Q: How can a nanobody grip a site made mostly of loops, where prolines and other nonpolar residues are mixed with charges of both signs? The target is the thiamine biosynthesis protein ThiS from Leptospirillum, and residues are numbered sequentially along each chain, not by an antibody scheme.

The target: MDPEIHLSIPHPERTLTVVNHQTGTTLHLKPVKTVQALLRVLGLTPETVLVIQEDALLCDDDPLDPERPVEVRPVISGGSRP

The starting nanobody: QVQLQESGGGSVQAGGSLKLSCAASGRTSGIVEMGWFRQAPGQDREFVATILINGATYYADSVKGRFTISRDNAKNTGYLQMNSLKPEDTAVYYCAADTADSDYWGDEFDYWGQGTQVTVSS

Structure prediction before any mutation:
Amino acid sequence: MDPEIHLSIPHPERTLTVVNHQTGTTLHLKPVKTVQALLRVLGLTPETVLVIQEDALLCDDDPLDPERPVEVRPVISGGSRP
Amino acid sequence: QVQLQESGGGSVQAGGSLKLSCAASGRTSGIVEMGWFRQAPGQDREFVATILINGATYYADSVKGRFTISRDNAKNTGYLQMNSLKPEDTAVYYCAADTADSDYWGDEFDYWGQGTQVTVSS
């Protein structure tokens, strides 16, 4: 009898796909839980990039869906925005 | 420090329905995933369903099409609607939660409820 507590979770993919549109590269990272965690891992500041998943722009505190690609795009500075 | 409390368990005839609730309290603002697991007597605990805070859901094959997980973030409460219940669904059902205190998704949940009994008679 194997009485081990073993949880078989169909957890999201263990690799988060990150599409970096500035460099045209695709990264495969250990899945992070939030946008803030993603940016920390990538060494990016929130003010310099847009983070998009499923056509939605995400905020720093937003969770990430680990089964879907996340897109990182540079912020295009238009200059005089408030 | 998250506390979870399940409710809504009970007895039902095969083909019937039950809706389970999981109320979270404590540091609930950090919950990024809630899930349901079940354990029949003499068996290992098995995964049933999870829901991420952004609404994505995942189900065990044995319950797909019959069970629906949902949550109300404002109330910090998760739900499991169980339809077309079968005797093999009889188990203690546990709510579980994972938080954003760590940066990475894991295979395990850190917080567990006490369980609620579901009994499906033929």

A: It has to cover nonpolar surface while finding partners for the polar groups it buries. The structures and outcomes here all come from a prediction model and its interface score, with nothing measured in a lab. Each step modifies the best design so far, called the reference, and is compared with it.

Q: What happens with A56R and Y59L in CDR2, together with S102W and D107F in CDR3?

A: The variant ranks lower. In the reference, binder Ser102 hydrogen-bonds to target Lys33, Asp107 only grazes target Ile9, and Ala56 and Tyr59 have no consistent contact. The model cannot place the variant reliably, so no single substitution can be blamed.

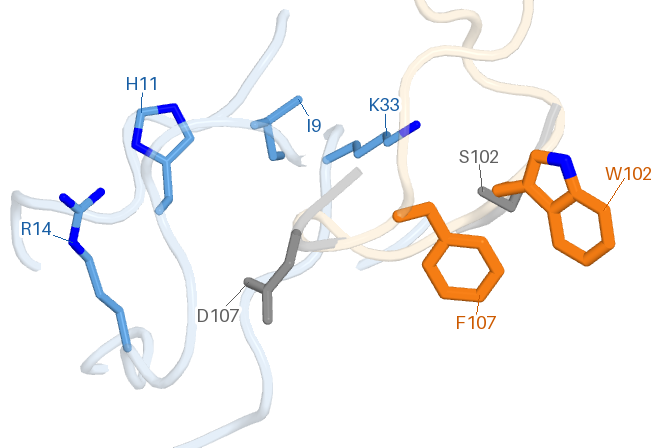
S102W and D107F near target Ile9, His11, Arg14 and Lys33, with old side chains gray, new ones orange and target residues blue. Throughout, dashed lines are the polar contacts of just the one model drawn; some don't hold up in repeat predictions, and the text doesn't count them.

Q: What about Y104F alone, in CDR3?

A: It is less likely to bind, by the model. Binder Tyr104 rests against target Lys30 and Val32, and with phenylalanine the pose becomes uncertain. Only the hydroxyl is removed, which suggests it matters, though the contacts do not show why.

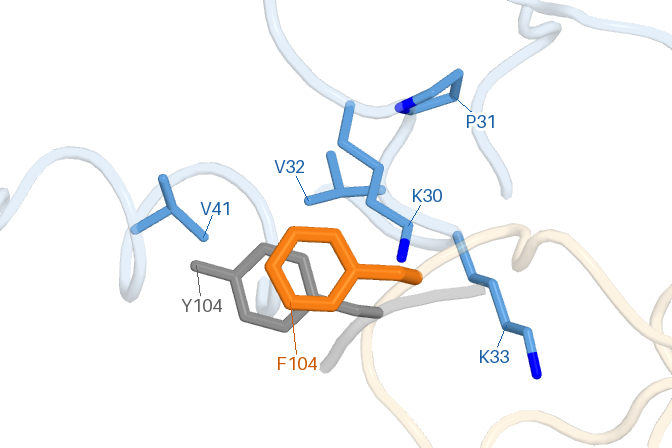
Y104F beside target Lys30, Pro31, Val32 and Lys33.

Q: And N54S, Y58D, Y104S and W105Y together?

A: The calculation disfavors them. Three aromatic contacts change: Tyr58 with target Pro12 and Glu67, Tyr104 with target Lys30 and Val32, and Trp105 with target Pro31 through Lys33 and Pro66. Asn54 merely brushes target Asp65. Lost ring surface may be the cost, but there is no dependable pose to check.

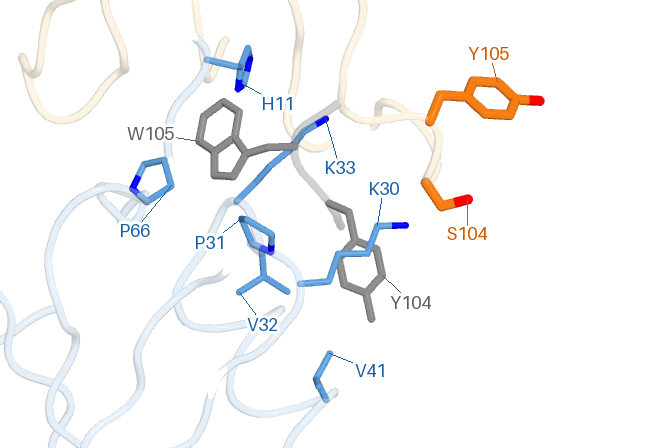
W105Y and Y104S, laid onto the earlier design's pose, near target Lys30 through Lys33 and Pro66.

Q: How does D107E fare?

A: It ranks about the same, and the reference stays. Where aspartate skims target Ile9, the longer glutamate reaches target Lys30 and forms a salt bridge. Such a pair may gain little because both charges must give up some of their water.

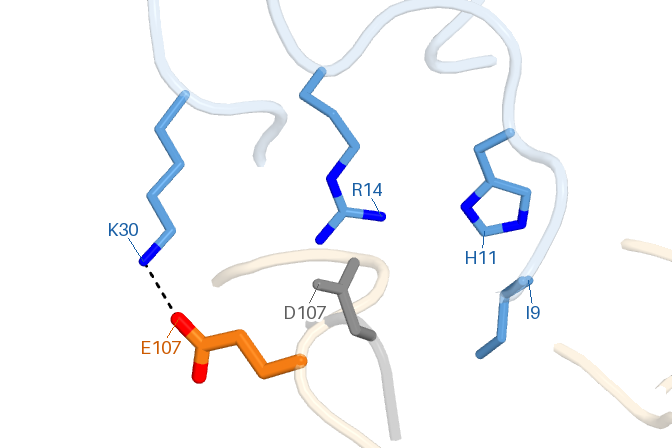
D107E with target Ile9, His11, Arg14 and Lys30.

Q: What does S102L do?

A: It is inferior by the score. Ser102 hydrogen-bonds to target Lys33 through both backbone and side chain, while the leucine variant has no clear placement. A bulkier residue without a hydroxyl probably suits this polar spot poorly.

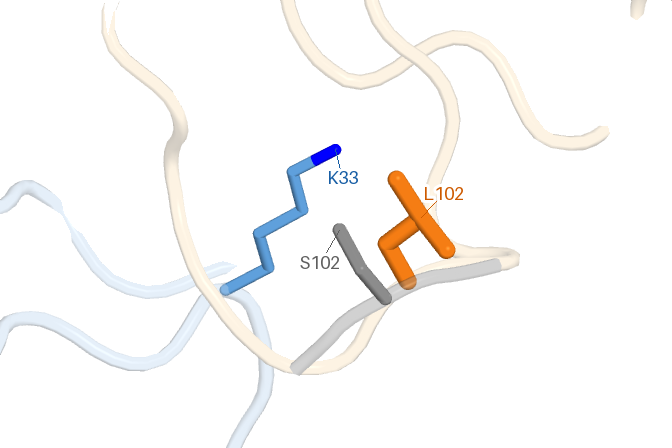
S102L next to target Lys33.

Q: And Y104K?

A: This step ranks lower. The ring lying against target Lys30 and Val32 is gone, and the model settles on no pose. Repulsion from that lysine could contribute, but neutral phenylalanine also loses, so the preference seems to be for tyrosine itself.

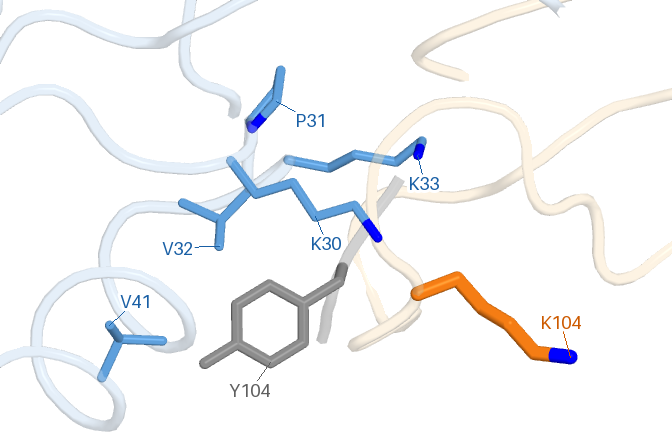
Y104K beside target Lys30, Pro31, Val32 and Lys33.

Q: What comes of pairing A56R with W105Y?

A: The pair is far more likely to bind, by the model, and becomes the reference. Unlike alanine, Arg56 reaches the target, forming a salt bridge with its Asp65 and touching its Glu67, though its like-charged Arg68 is close. Tyr105 keeps tryptophan's packing and its backbone bond to target Pro31, but hydrogen-bonds to the target backbone at Leu64 instead of Val32.

The gain comes despite binder Glu33 losing its bond to target His11, and Phe37 its contact with target Leu7. This step cannot divide the credit between the substitutions.

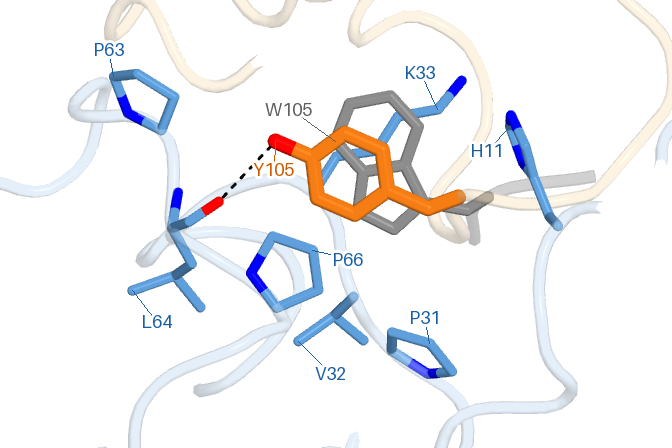
W105Y among target Pro31, Val32, Lys33, Leu64 and Pro66.

Q: From there, what about Y58H with D103R?

A: That combination is disfavored by the calculation. His58 preserves the hydrogen bond to target Glu67. Arg103 keeps the backbone bond to target Lys33, but trades contact with target Ala37 for Val32 and loses aspartate's salt bridge to target Arg40. Binder Asn54 also loses a hydrogen bond to target Asp65. Either polar loss could contribute.

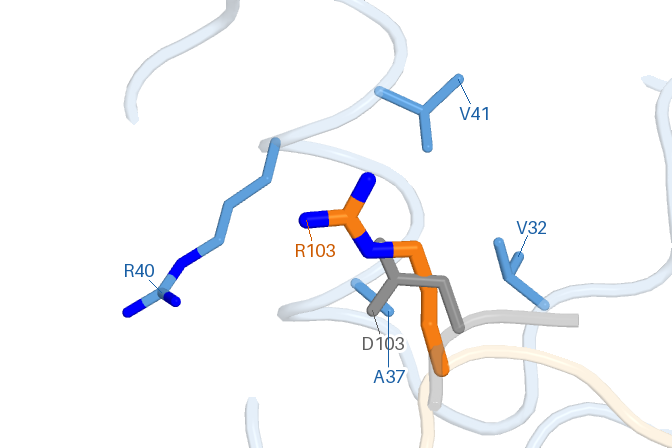
D103R with target Val32, Ala37, Arg40 and Val41.

Q: And I53T with D103R?

A: It ranks far lower. In CDR2, Ile53 leans on target Pro63, which the smaller threonine hardly reaches. Arg103 lies against target Val32 and Val41 without the old salt bridge, and binder Ser102 loses its backbone bond to target Lys33. The cost may be spread across both binder loops.

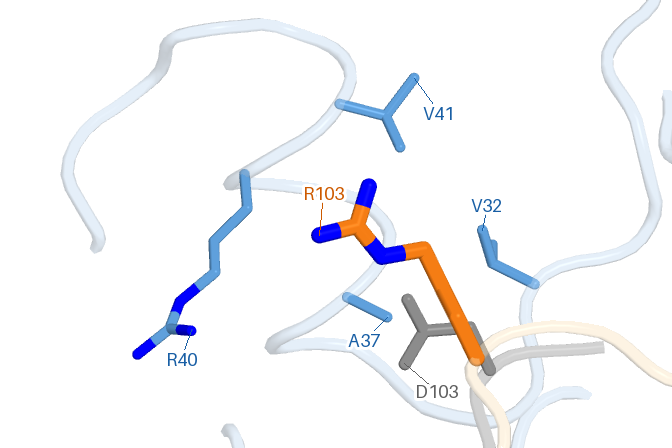
D103R near target Val32, Ala37, Arg40 and Val41.

Q: How do L52M, R56D, S102T and Y105R fare?

A: They are far inferior by the score. All replace contacting residues, including Leu52, which touches target Pro66, and no trustworthy pose emerges. An acid facing target Asp65 and the loss of the Tyr105 ring are plausible causes, but neither is isolated.

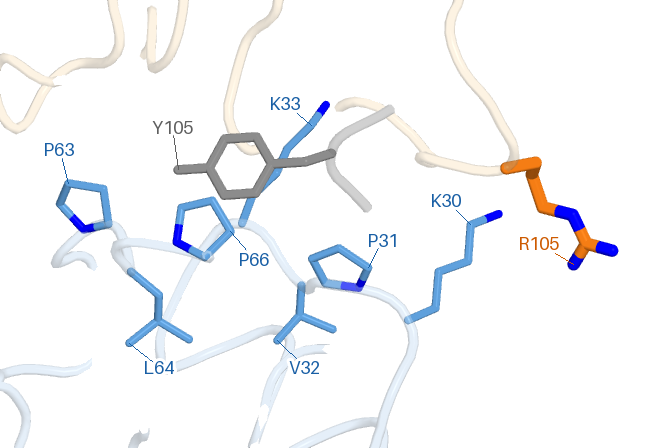
Y105R, laid onto the earlier design's pose, near target Pro31, Lys33, Leu64 and Pro66.

Q: What about E33L in CDR1, with Y105H?

A: By the model, this variant is far less likely to bind. Binder Glu33 scarcely meets target His11 in the reference, whereas Tyr105 packs extensively and bonds to target Leu64. That makes the smaller histidine the likelier culprit, although the variant's pose is too uncertain to confirm it.

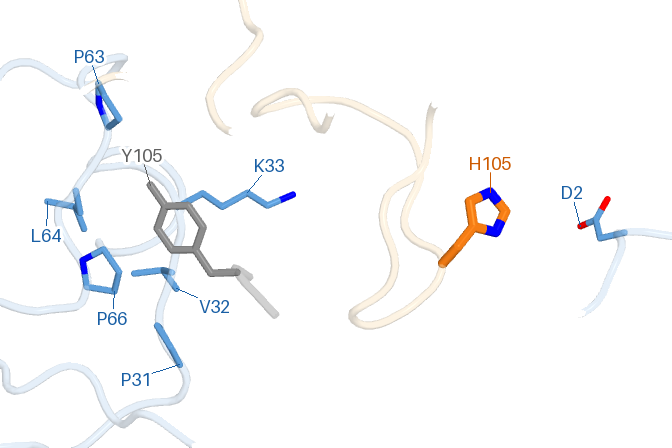
Y105H, laid onto the earlier design's pose, near target Pro31, Lys33, Leu64 and Pro66.

Q: What does F109I do in CDR3?

A: It ranks higher and is carried forward. Phe109 touches only target Ile9, while Ile109 lies along target Leu7, Ser8 and Ile9 and makes a backbone-to-backbone hydrogen bond with Leu7. The smaller side chain probably lets the two chains approach. Binder Glu33 also regains its bond to target His11, and binder Val32 meets target Pro63.

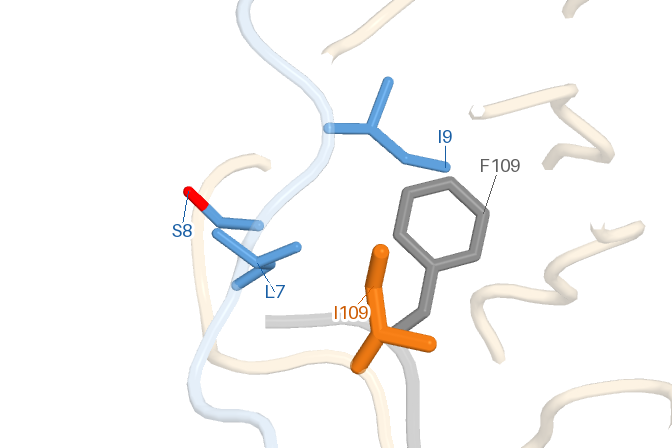
F109I alongside target Leu7, Ser8 and Ile9.

Q: And D98Y, in the same loop?

A: The calculation disfavors it. Asp98 forms a salt bridge with target Lys33. Tyrosine instead rests against that lysine and target Ile9, bonding to the latter's backbone. Binder Asp110 picks up a salt bridge to the lysine, but apparently these additions do not replace the original pairing.

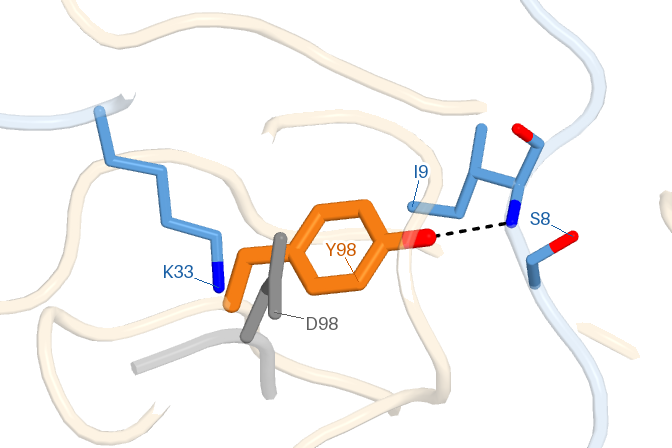
D98Y with target Ser8, Ile9 and Lys33.

Q: What happens with I53T, N54R, Y58H and D103R together?

A: The set is superior by the score and becomes the reference. Asn54 contacts only target Asp65, whereas Arg54 forms a salt bridge with target Glu54, hydrogen-bonds to target Gln53 and stretches along target Pro63 through Asp65. Thr53 stays on target Pro63, His58 engages target Pro12 and Glu67, and Arg103 again exchanges its salt bridge for packing on target Val32 and Val41.

The other three substitutions lose in earlier pairings, so N54R may be what tips the balance. However, it is never tried alone, and Ile109 is now present too.

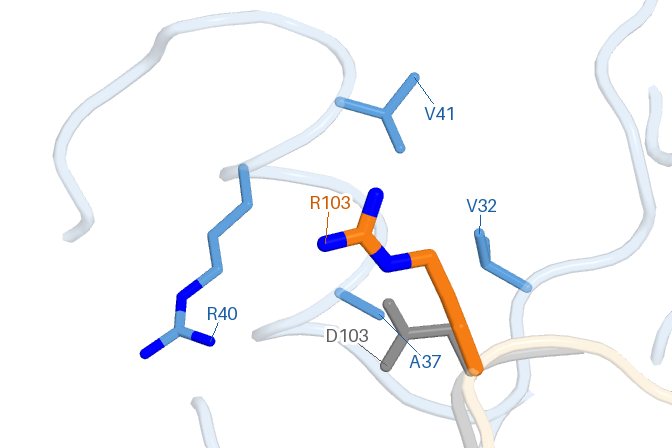
D103R beside target Val32, Ala37, Arg40 and Val41.

Q: What if Y105W restores the original tryptophan?

A: The design ranks far lower. The side-chain hydrogen bond moves from target Leu64 back to target Val32, packing on target His11 and Val32 disappears, and binder Ser102 loses its backbone bond to target Lys33. This step isolates position 105, and suggests that tyrosine's shape and hydroxyl placement fit better here than a larger ring.

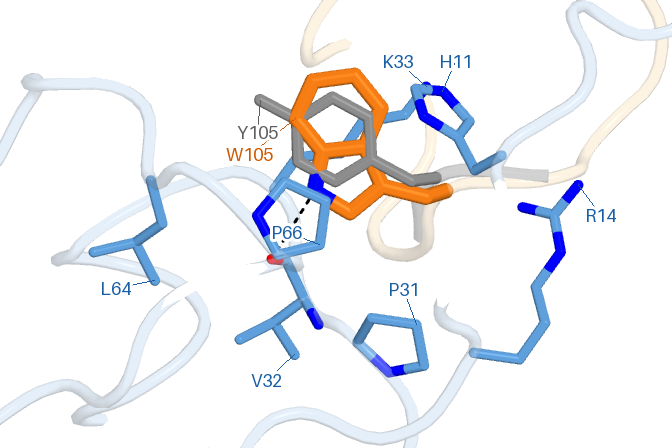
Y105W among target His11, Pro31, Val32, Lys33, Leu64 and Pro66.

Q: And S29F in CDR1 with G106D in CDR3?

A: That variant is inferior by the score. Binder position 29 has no consistent contact either way, and position 106 only skims the target around Ser8 and His11. The contacts do not explain the result, though glycine may allow a loop shape that aspartate resists.

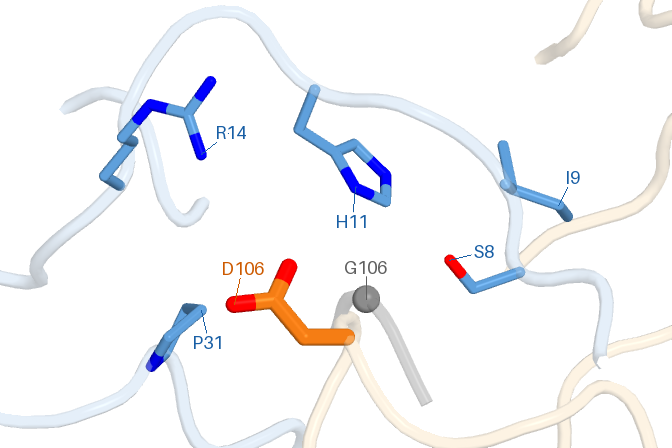
G106D near target Ser8, Ile9, His11 and Pro31.

Q: Which design is best overall?

A: The one carrying I53T, N54R, A56R, Y58H, D103R, W105Y and F109I. It ranks far higher than the start, and its interface is predicted with confidence.

Its sequence: QVQLQESGGGSVQAGGSLKLSCAASGRTSGIVEMGWFRQAPGQDREFVATILTRGRTHYADSVKGRFTISRDNAKNTGYLQMNSLKPEDTAVYYCAADTADSRYYGDEIDYWGQGTQVTVSS

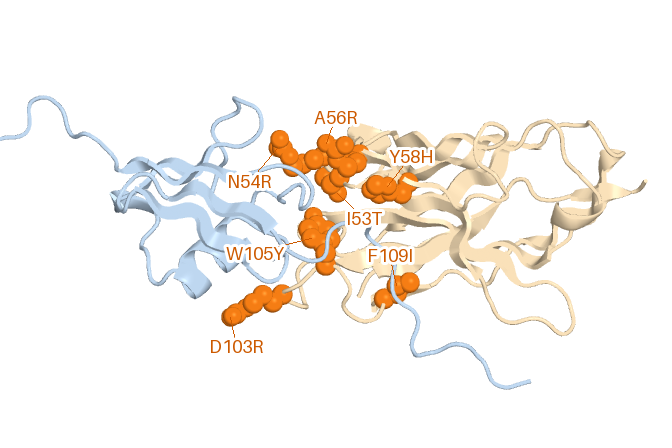
The whole final complex, with the target pale blue, the binder pale orange and side chains that differ from the start as orange spheres.

Q: So what does this target want from a binder?

A: The predictions favor a CDR3 that pairs its backbone with the target's at Leu7, Pro31 and Lys33. On the binder, they favor tyrosines at 104 and 105, isoleucine over phenylalanine at 109, and acidic Asp98 and small, polar Ser102 around target Lys33. Framework Phe37, Phe47 and Trp112 cover target Leu7, Ile9 and Pro10. In CDR2, arginines at 54 and 56 reach target Glu54 and Asp65, although their support comes only from combinations.

The predictions disfavor replacing either of those tyrosines, putting leucine at 102 or trading Asp98 for tyrosine. Thr53, His58 and Arg103 depend on context, and are favored only as part of the set that includes Arg54.